Student: How does a binder grip a site where positively charged arginines lie beside aromatic rings? The target is a DUF6265 domain-containing protein.

Target: MEKKRWFNSSLVLLLLSLSYSLPAYSQARAADAYMLNKLNGTWVMSTRRSTIIETWTQQNDSTWTGKTWRVVKNDSTLQQSVMLVKRGEELFFIPEYEGDPGHPARLKLRVLKPIGFVAEDLANDFPKKITYRFKDDRHLDARVEGARDGTIQEYIFNYQKQ

Starting minibinder: MDIDELVERLLAAVKSGKREAESEVGGVRVRLRDNGDGFISITIARANDPNEKTARVPRKDFTTQTVDLALNALDRFLAAQRQ

Modelled complex:
Amino acid sequence: MEKKRWFNSSLVLLLLSLSYSLPAYSQARAADAYMLNKLNGTWVMSTRRSTIIETWTQQNDSTWTGKTWRVVKNDSTLQQSVMLVKRGEELFFIPEYEGDPGHPARLKLRVLKPIGFVAEDLANDFPKKITYRFKDDRHLDARVEGARDGTIQEYIFNYQKQ
Amino acid sequence: MDIDELVERLLAAVKSGKREAESEVGGVRVRLRDNGDGFISITIARANDPNEKTARVPRKDFTTQTVDLALNALDRFLAAQRQ
């Protein structure tokens, strides 16, 4: 039986501005939270079976709320709600999944730059790491990854801004 | 018939006890395989191209939505082959 492992060096090379993050350079500073305002608005990805819509709204200086919807024909289903919060000197990505309210994940932002952010909770199997990369003002890639039974699993959302 | 409908038919065959099912629609080959290792593999390629791409979906998280996301990634591979 063969396990598929994640390849840090390959991912790091593709996200060069994020890949050189040494501990001193990789911190997500609370003072940089304003960079999260690039999320605000509506992001759309068309798939074979649906339209995936992720909306972000800044609630105040310390809080952004994200919602991800799956749309099939005229039916919209909420998939995930996220609180992205500044608390003291730290930033957290806190997803809530429909049907699982008693299992909150709390991922700490490790990288926050104009080109995107990375949030992690290395104690989780899945999700372990979430990456948002702004390719430009109208294109956003979101990646959710972790380990399941020792094998790296990932889901990638290629969004365009509405 | 399109690729999405073909995937559903192949999925039904794998769920009925076959380890693997493969077919073709619109010049695209599609294969589903349950190796018993906790994953179901979805493999896609253009019919006359030996280069394949496989997406692996955990059996415990094998849903309409996770299959759709896997197919989206495979569609990007197919688009790149036209270049």

Tutor: It must accommodate charge while covering nonpolar surface. All structures and binding effects here, however plausible, are computed rather than measured.

Student: In the first trial, does the binder gain or lose affinity with D4V, F39I and P58V?

Tutor: It loses much of its predicted affinity. Valine cannot keep Asp4's salt bridge to target Arg49, while the binder's strand residues Phe39 and Pro58 originally touch target Thr151 and Gln153. The variant has no reliable pose, so its contacts are unknown.

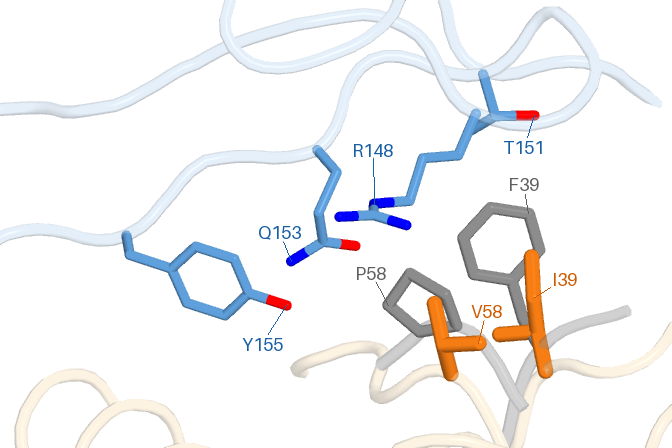
P58V and F39I overlaid on the earlier pose, with old side chains gray, new ones orange, and target Thr151, Gln153 and neighbours blue. Throughout, dashed lines are the polar contacts of just the one model drawn; the description keeps to bonds found in a majority of the models.

Student: Do E8Q, V67L and R76M compromise recognition?

Tutor: Yes, predicted recognition suffers badly. Binder Glu8 and Val67 originally meet target Arg49, and binder Arg76 touches target Asn158. Methionine removes a positive charge near target Lys135, but glutamine forfeits a salt bridge, and no dependable pose emerges.

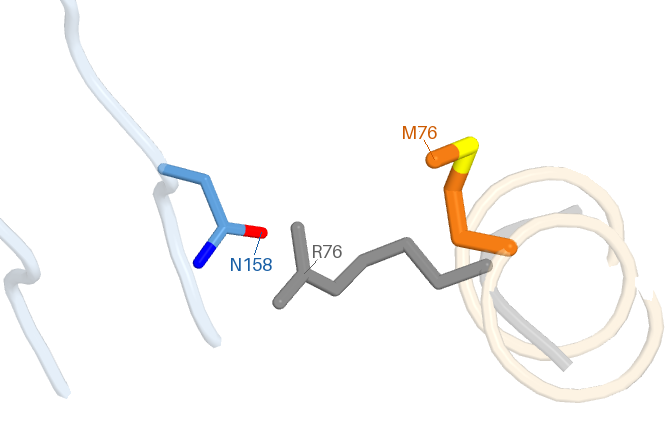
R76M overlaid beside target Asn158.

Student: Would swapping the running best for the I3L, E8R variant improve our hit?

Tutor: No, a large setback is predicted. In the binder's first helix, Ile3 rests against target Arg48. Reversing Glu8's charge may repel target Arg49 in this arrangement, though the new placement is uncertain.

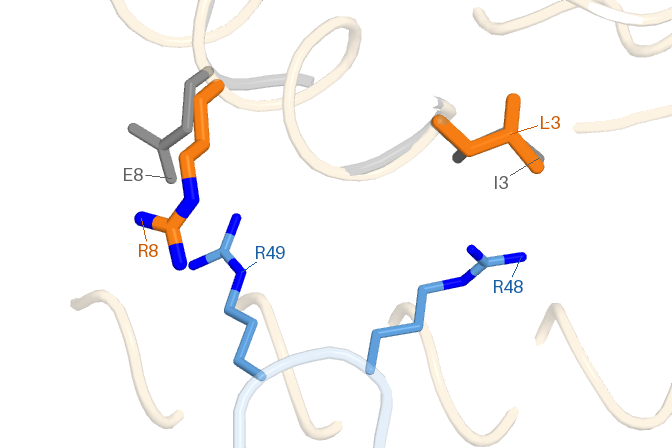
I3L and E8R overlaid beside target Arg48 and Arg49.

Student: How do D4S and E8P affect the bound state?

Tutor: The modelled complex is greatly destabilised, with no clear pose. Both acids pairing with target Arg49 disappear, and proline may also disrupt the first helix.

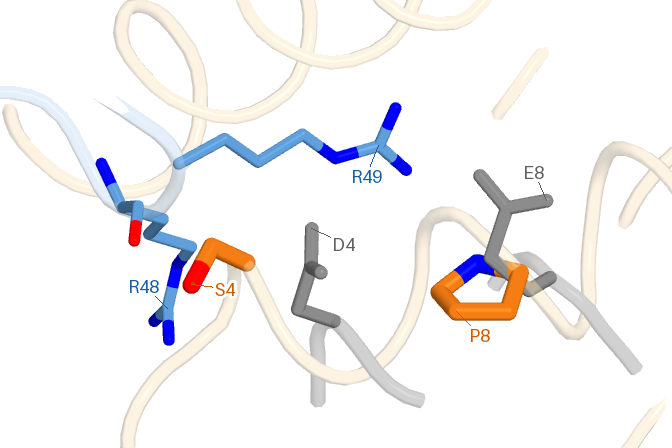
D4S and E8P overlaid beside target Arg48 and Arg49.

Student: Describe how the F39Y, L69I, D75S variant binds compared with the running best.

Tutor: It is expected to bind far more weakly. Serine sacrifices Asp75's salt bridge to target Arg48, isoleucine reshapes a side chain lying against target Tyr155 and Phe157, and tyrosine adds a hydroxyl near target Thr151. Without a trustworthy pose, any could be responsible.

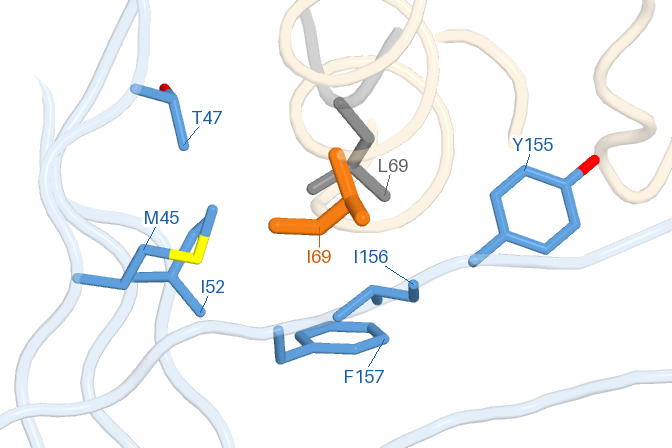
L69I with target Tyr155 and Phe157.

Student: Tell me whether T64S, V67L and R76Y raise or lower affinity.

Tutor: Predicted affinity falls sharply. Binder Thr64 and Val67, on the second helix, both touch target Arg49, so resizing them may disturb that fit. Tyrosine also replaces the arginine beside target Asn158. The new contacts are unresolved.

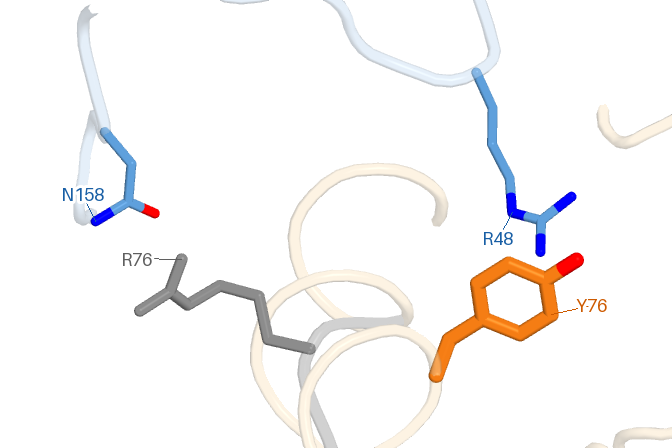
R76Y overlaid beside target Arg48 and Asn158.

Student: Is recognition compromised by I3V, F39M and D68H?

Tutor: Yes, computed recognition worsens, and the pose is uncertain. Binder Asp68 hydrogen-bonds to target Thr47, Ser50 and the Arg49 backbone, a network histidine probably cannot reproduce. The other mutations alter side chains touching target Arg48 and Thr151.

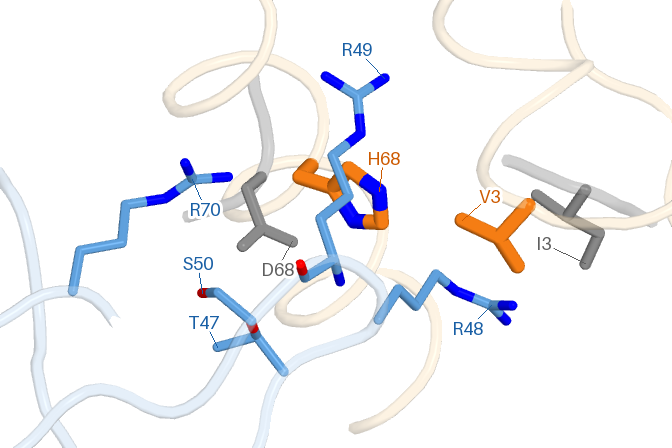
D68H and I3V overlaid beside target Thr47, Arg48, Arg49 and Ser50.

Student: Would V57I with D68E be an improvement?

Tutor: No, it is a major predicted setback, with no settled pose. Binder Val57 has no steady target contact. Glutamate keeps Asp68's charge, but may be too long for its hydrogen bonds.

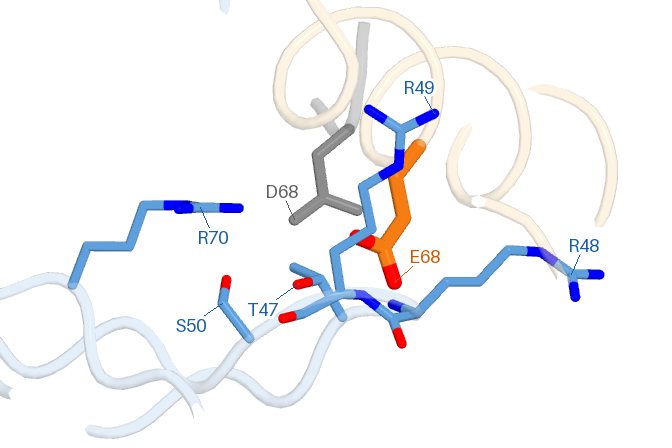
D68E overlaid beside target Thr47, Arg49 and Ser50.

Student: What is the impact on the bound state of pairing D68E with E8T?

Tutor: It is strongly destabilised in the prediction, again without a reliable pose. That fits a need for aspartate, but the salt bridge from binder Glu8 to target Arg49 also goes, so D68E is not isolated.

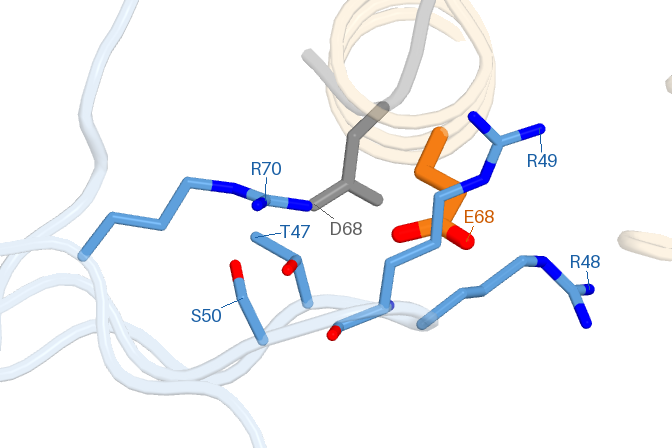
D68E overlaid near target Thr47, Ser50 and Arg70.

Student: How does binding compare after E8G, D75R and R76K?

Tutor: It is predicted to be far weaker. Lysine preserves Arg76's charge, but the acidic partners of target Arg49 and Arg48 vanish. Binder Arg75 might repel the latter, though its placement is unknown.

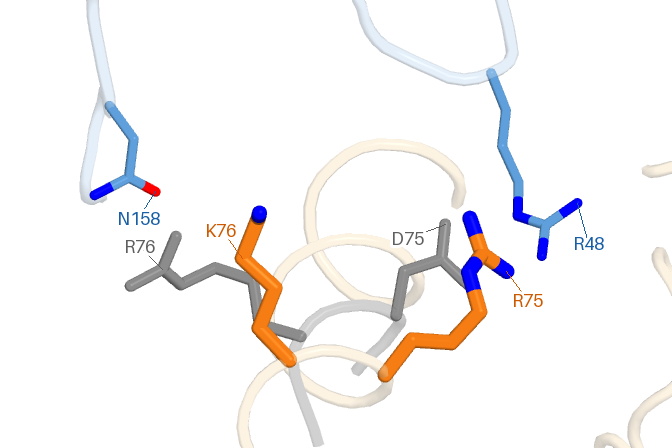
R76K and D75R overlaid beside target Arg48 and Asn158.

Student: Does the V7Q, D37L, V57H variant gain or lose affinity?

Tutor: Computed affinity drops steeply, leaving the starting design as the running best. None of these binder residues steadily touches the target, and the variant lacks a clear pose, so contacts don't explain it.

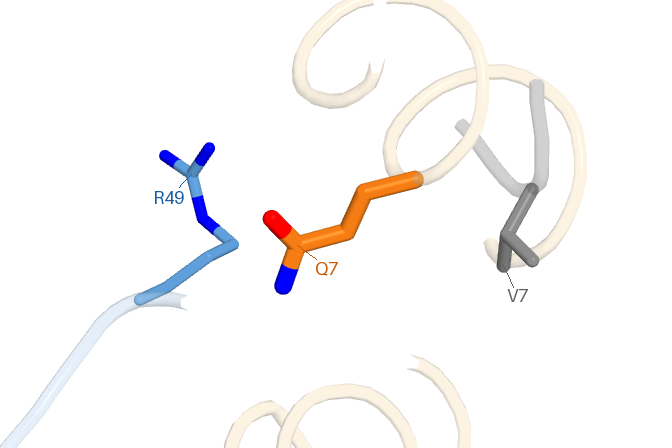
V7Q with target Arg49.

Student: Do D61P and N72D compromise recognition?

Tutor: No, predicted recognition improves greatly, in a different pose, and this becomes the running best. In the binder's loop, Asp61 gives up a salt bridge to target Arg148 and a hydrogen bond to target Tyr155. Proline instead nestles among target Tyr97, His103, Phe126 and Pro127, rings that suit its nonpolar surface. Where binder Asn72 touches target Thr47, aspartate hydrogen-bonds to the target's Arg48 backbone and pairs with its Arg49. Either mutation, or both, could drive the gain.

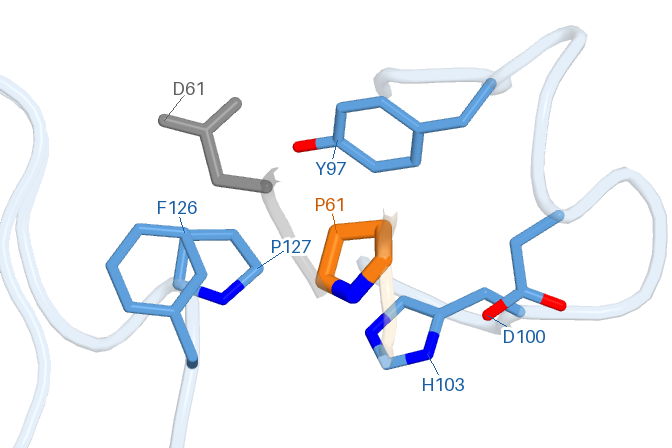
D61P, with the old binder overlaid on the new pose, among target Tyr97, His103, Phe126 and Pro127.

Student: Would adding E8R, K15L and Q65I improve our hit?

Tutor: Yes, an improvement is predicted, and all three carry forward. Binder Ile65 keeps glutamine's contacts with target Ile52, Gln79 and Phe157, adding target Arg70 and a backbone hydrogen bond to target Gln79. Isoleucine plausibly suits this partly nonpolar patch, though it isn't tested alone. Binder positions 8 and 15 have no steady target contact before or after, which may be why E8R is tolerated in this pose.

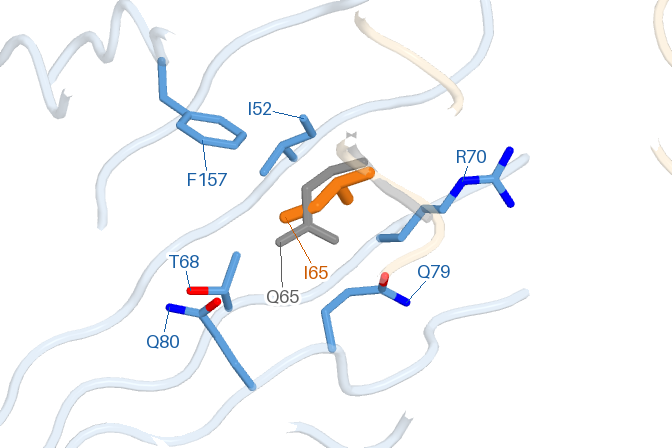
Q65I with target Ile52, Arg70, Gln79 and Phe157.

Student: How would you characterise the impact of D4K and L69M?

Tutor: The modelled bound state is severely destabilised, with no dependable pose. Lysine reverses the charge that pairs with target Arg49, and flexible methionine may fit target Tyr155 and Phe157 less well than leucine.

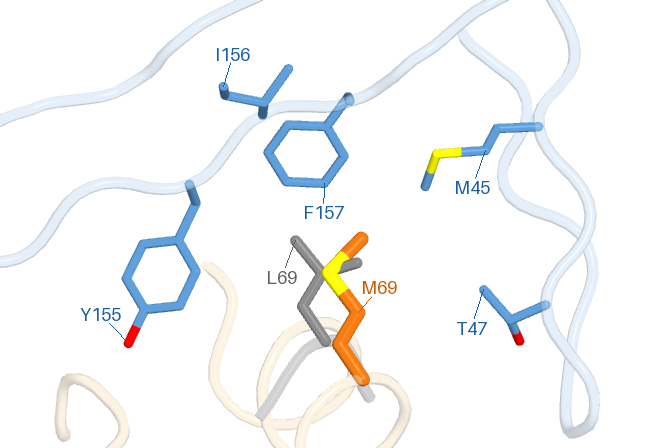
L69M with target Tyr155 and Phe157.

Student: Describe how the I3L, F62Y, V67L variant binds.

Tutor: Predicted binding is about the same as for the running best, which stays. In the binder's loop, Phe62 only grazes target Gly99 and Asp100, whereas tyrosine hydrogen-bonds to target Gln80 and meets target Tyr97, Phe126 and Val144. Binder Lys60 gains a salt bridge to target Asp100, but backbone hydrogen bonds to target Gln79 disappear, perhaps cancelling the gains. Binder positions 3 and 67 make no steady contact in either design.

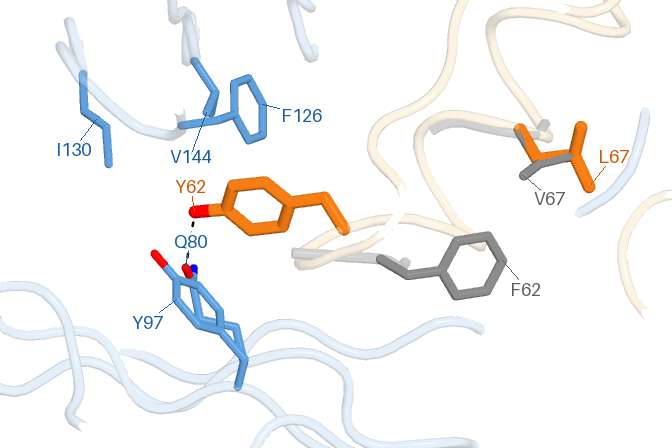
F62Y and V67L, with the old binder overlaid on the new pose, and target Gln80, Tyr97 and Phe126.

Student: Is affinity gained or lost with V28I, A45G and N48D?

Tutor: Predicted affinity falls. None of these binder positions steadily contacts the target, before or after, so the effect seems indirect; glycine may loosen its strand. The pose shifts, and binder Asp37 loses its salt bridge to target Arg148, although binder Lys60 gains one to target Asp100.

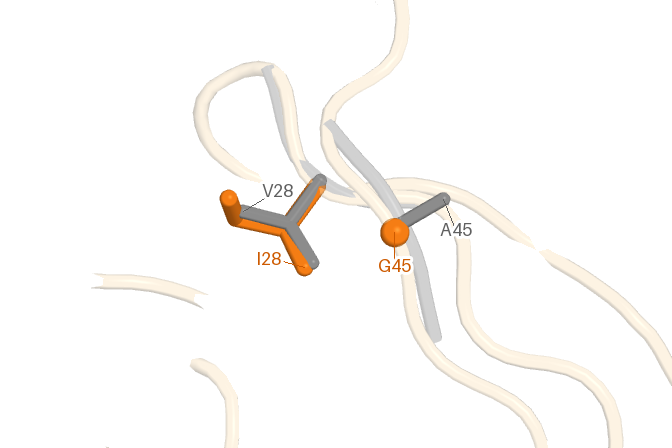
V28I and A45G, with the old binder overlaid on the new pose and no target residue close enough to draw.

Student: Which design is best overall?

Tutor: The one carrying E8R, K15L, D61P, Q65I and N72D, predicted to bind far better than the start: MDIDELVRRLLAAVLSGKREAESEVGGVRVRLRDNGDGFISITIARANDPNEKTARVPRKPFTTITVDLALDALDRFLAAQRQ

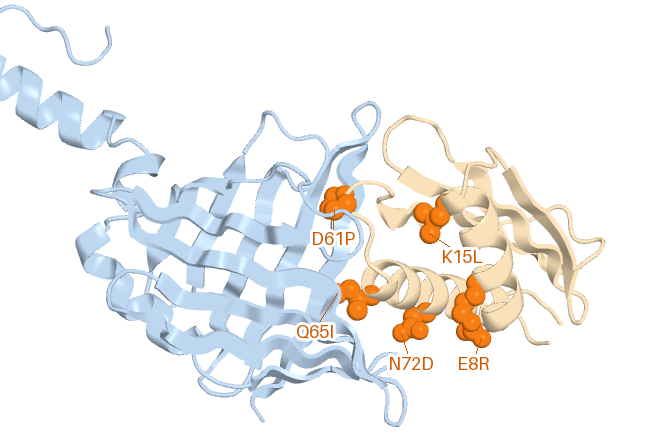
The final complex, with the target pale blue, the binder pale orange and mutated side chains as orange spheres.

Student: What does this target want from a binder?

Tutor: The predictions favour acids at binder positions 4, 72 and 75 facing target Arg48 and Arg49, with binder Asp68 meeting target Ser50 and Arg70, and binder Asp37 pairing with target Arg148. They also favour nonpolar packing: binder Pro61, Phe39 and Pro58 around target Phe126, and binder Ile65 and Leu69 across target Ile52, Tyr155 and Phe157.

They disfavour removing or reversing the arginine-facing acids, enlarging binder Asp68 or reshaping binder Leu69, and extra contacts alone promise no gain. Because every trial combines mutations, each preference remains an inference.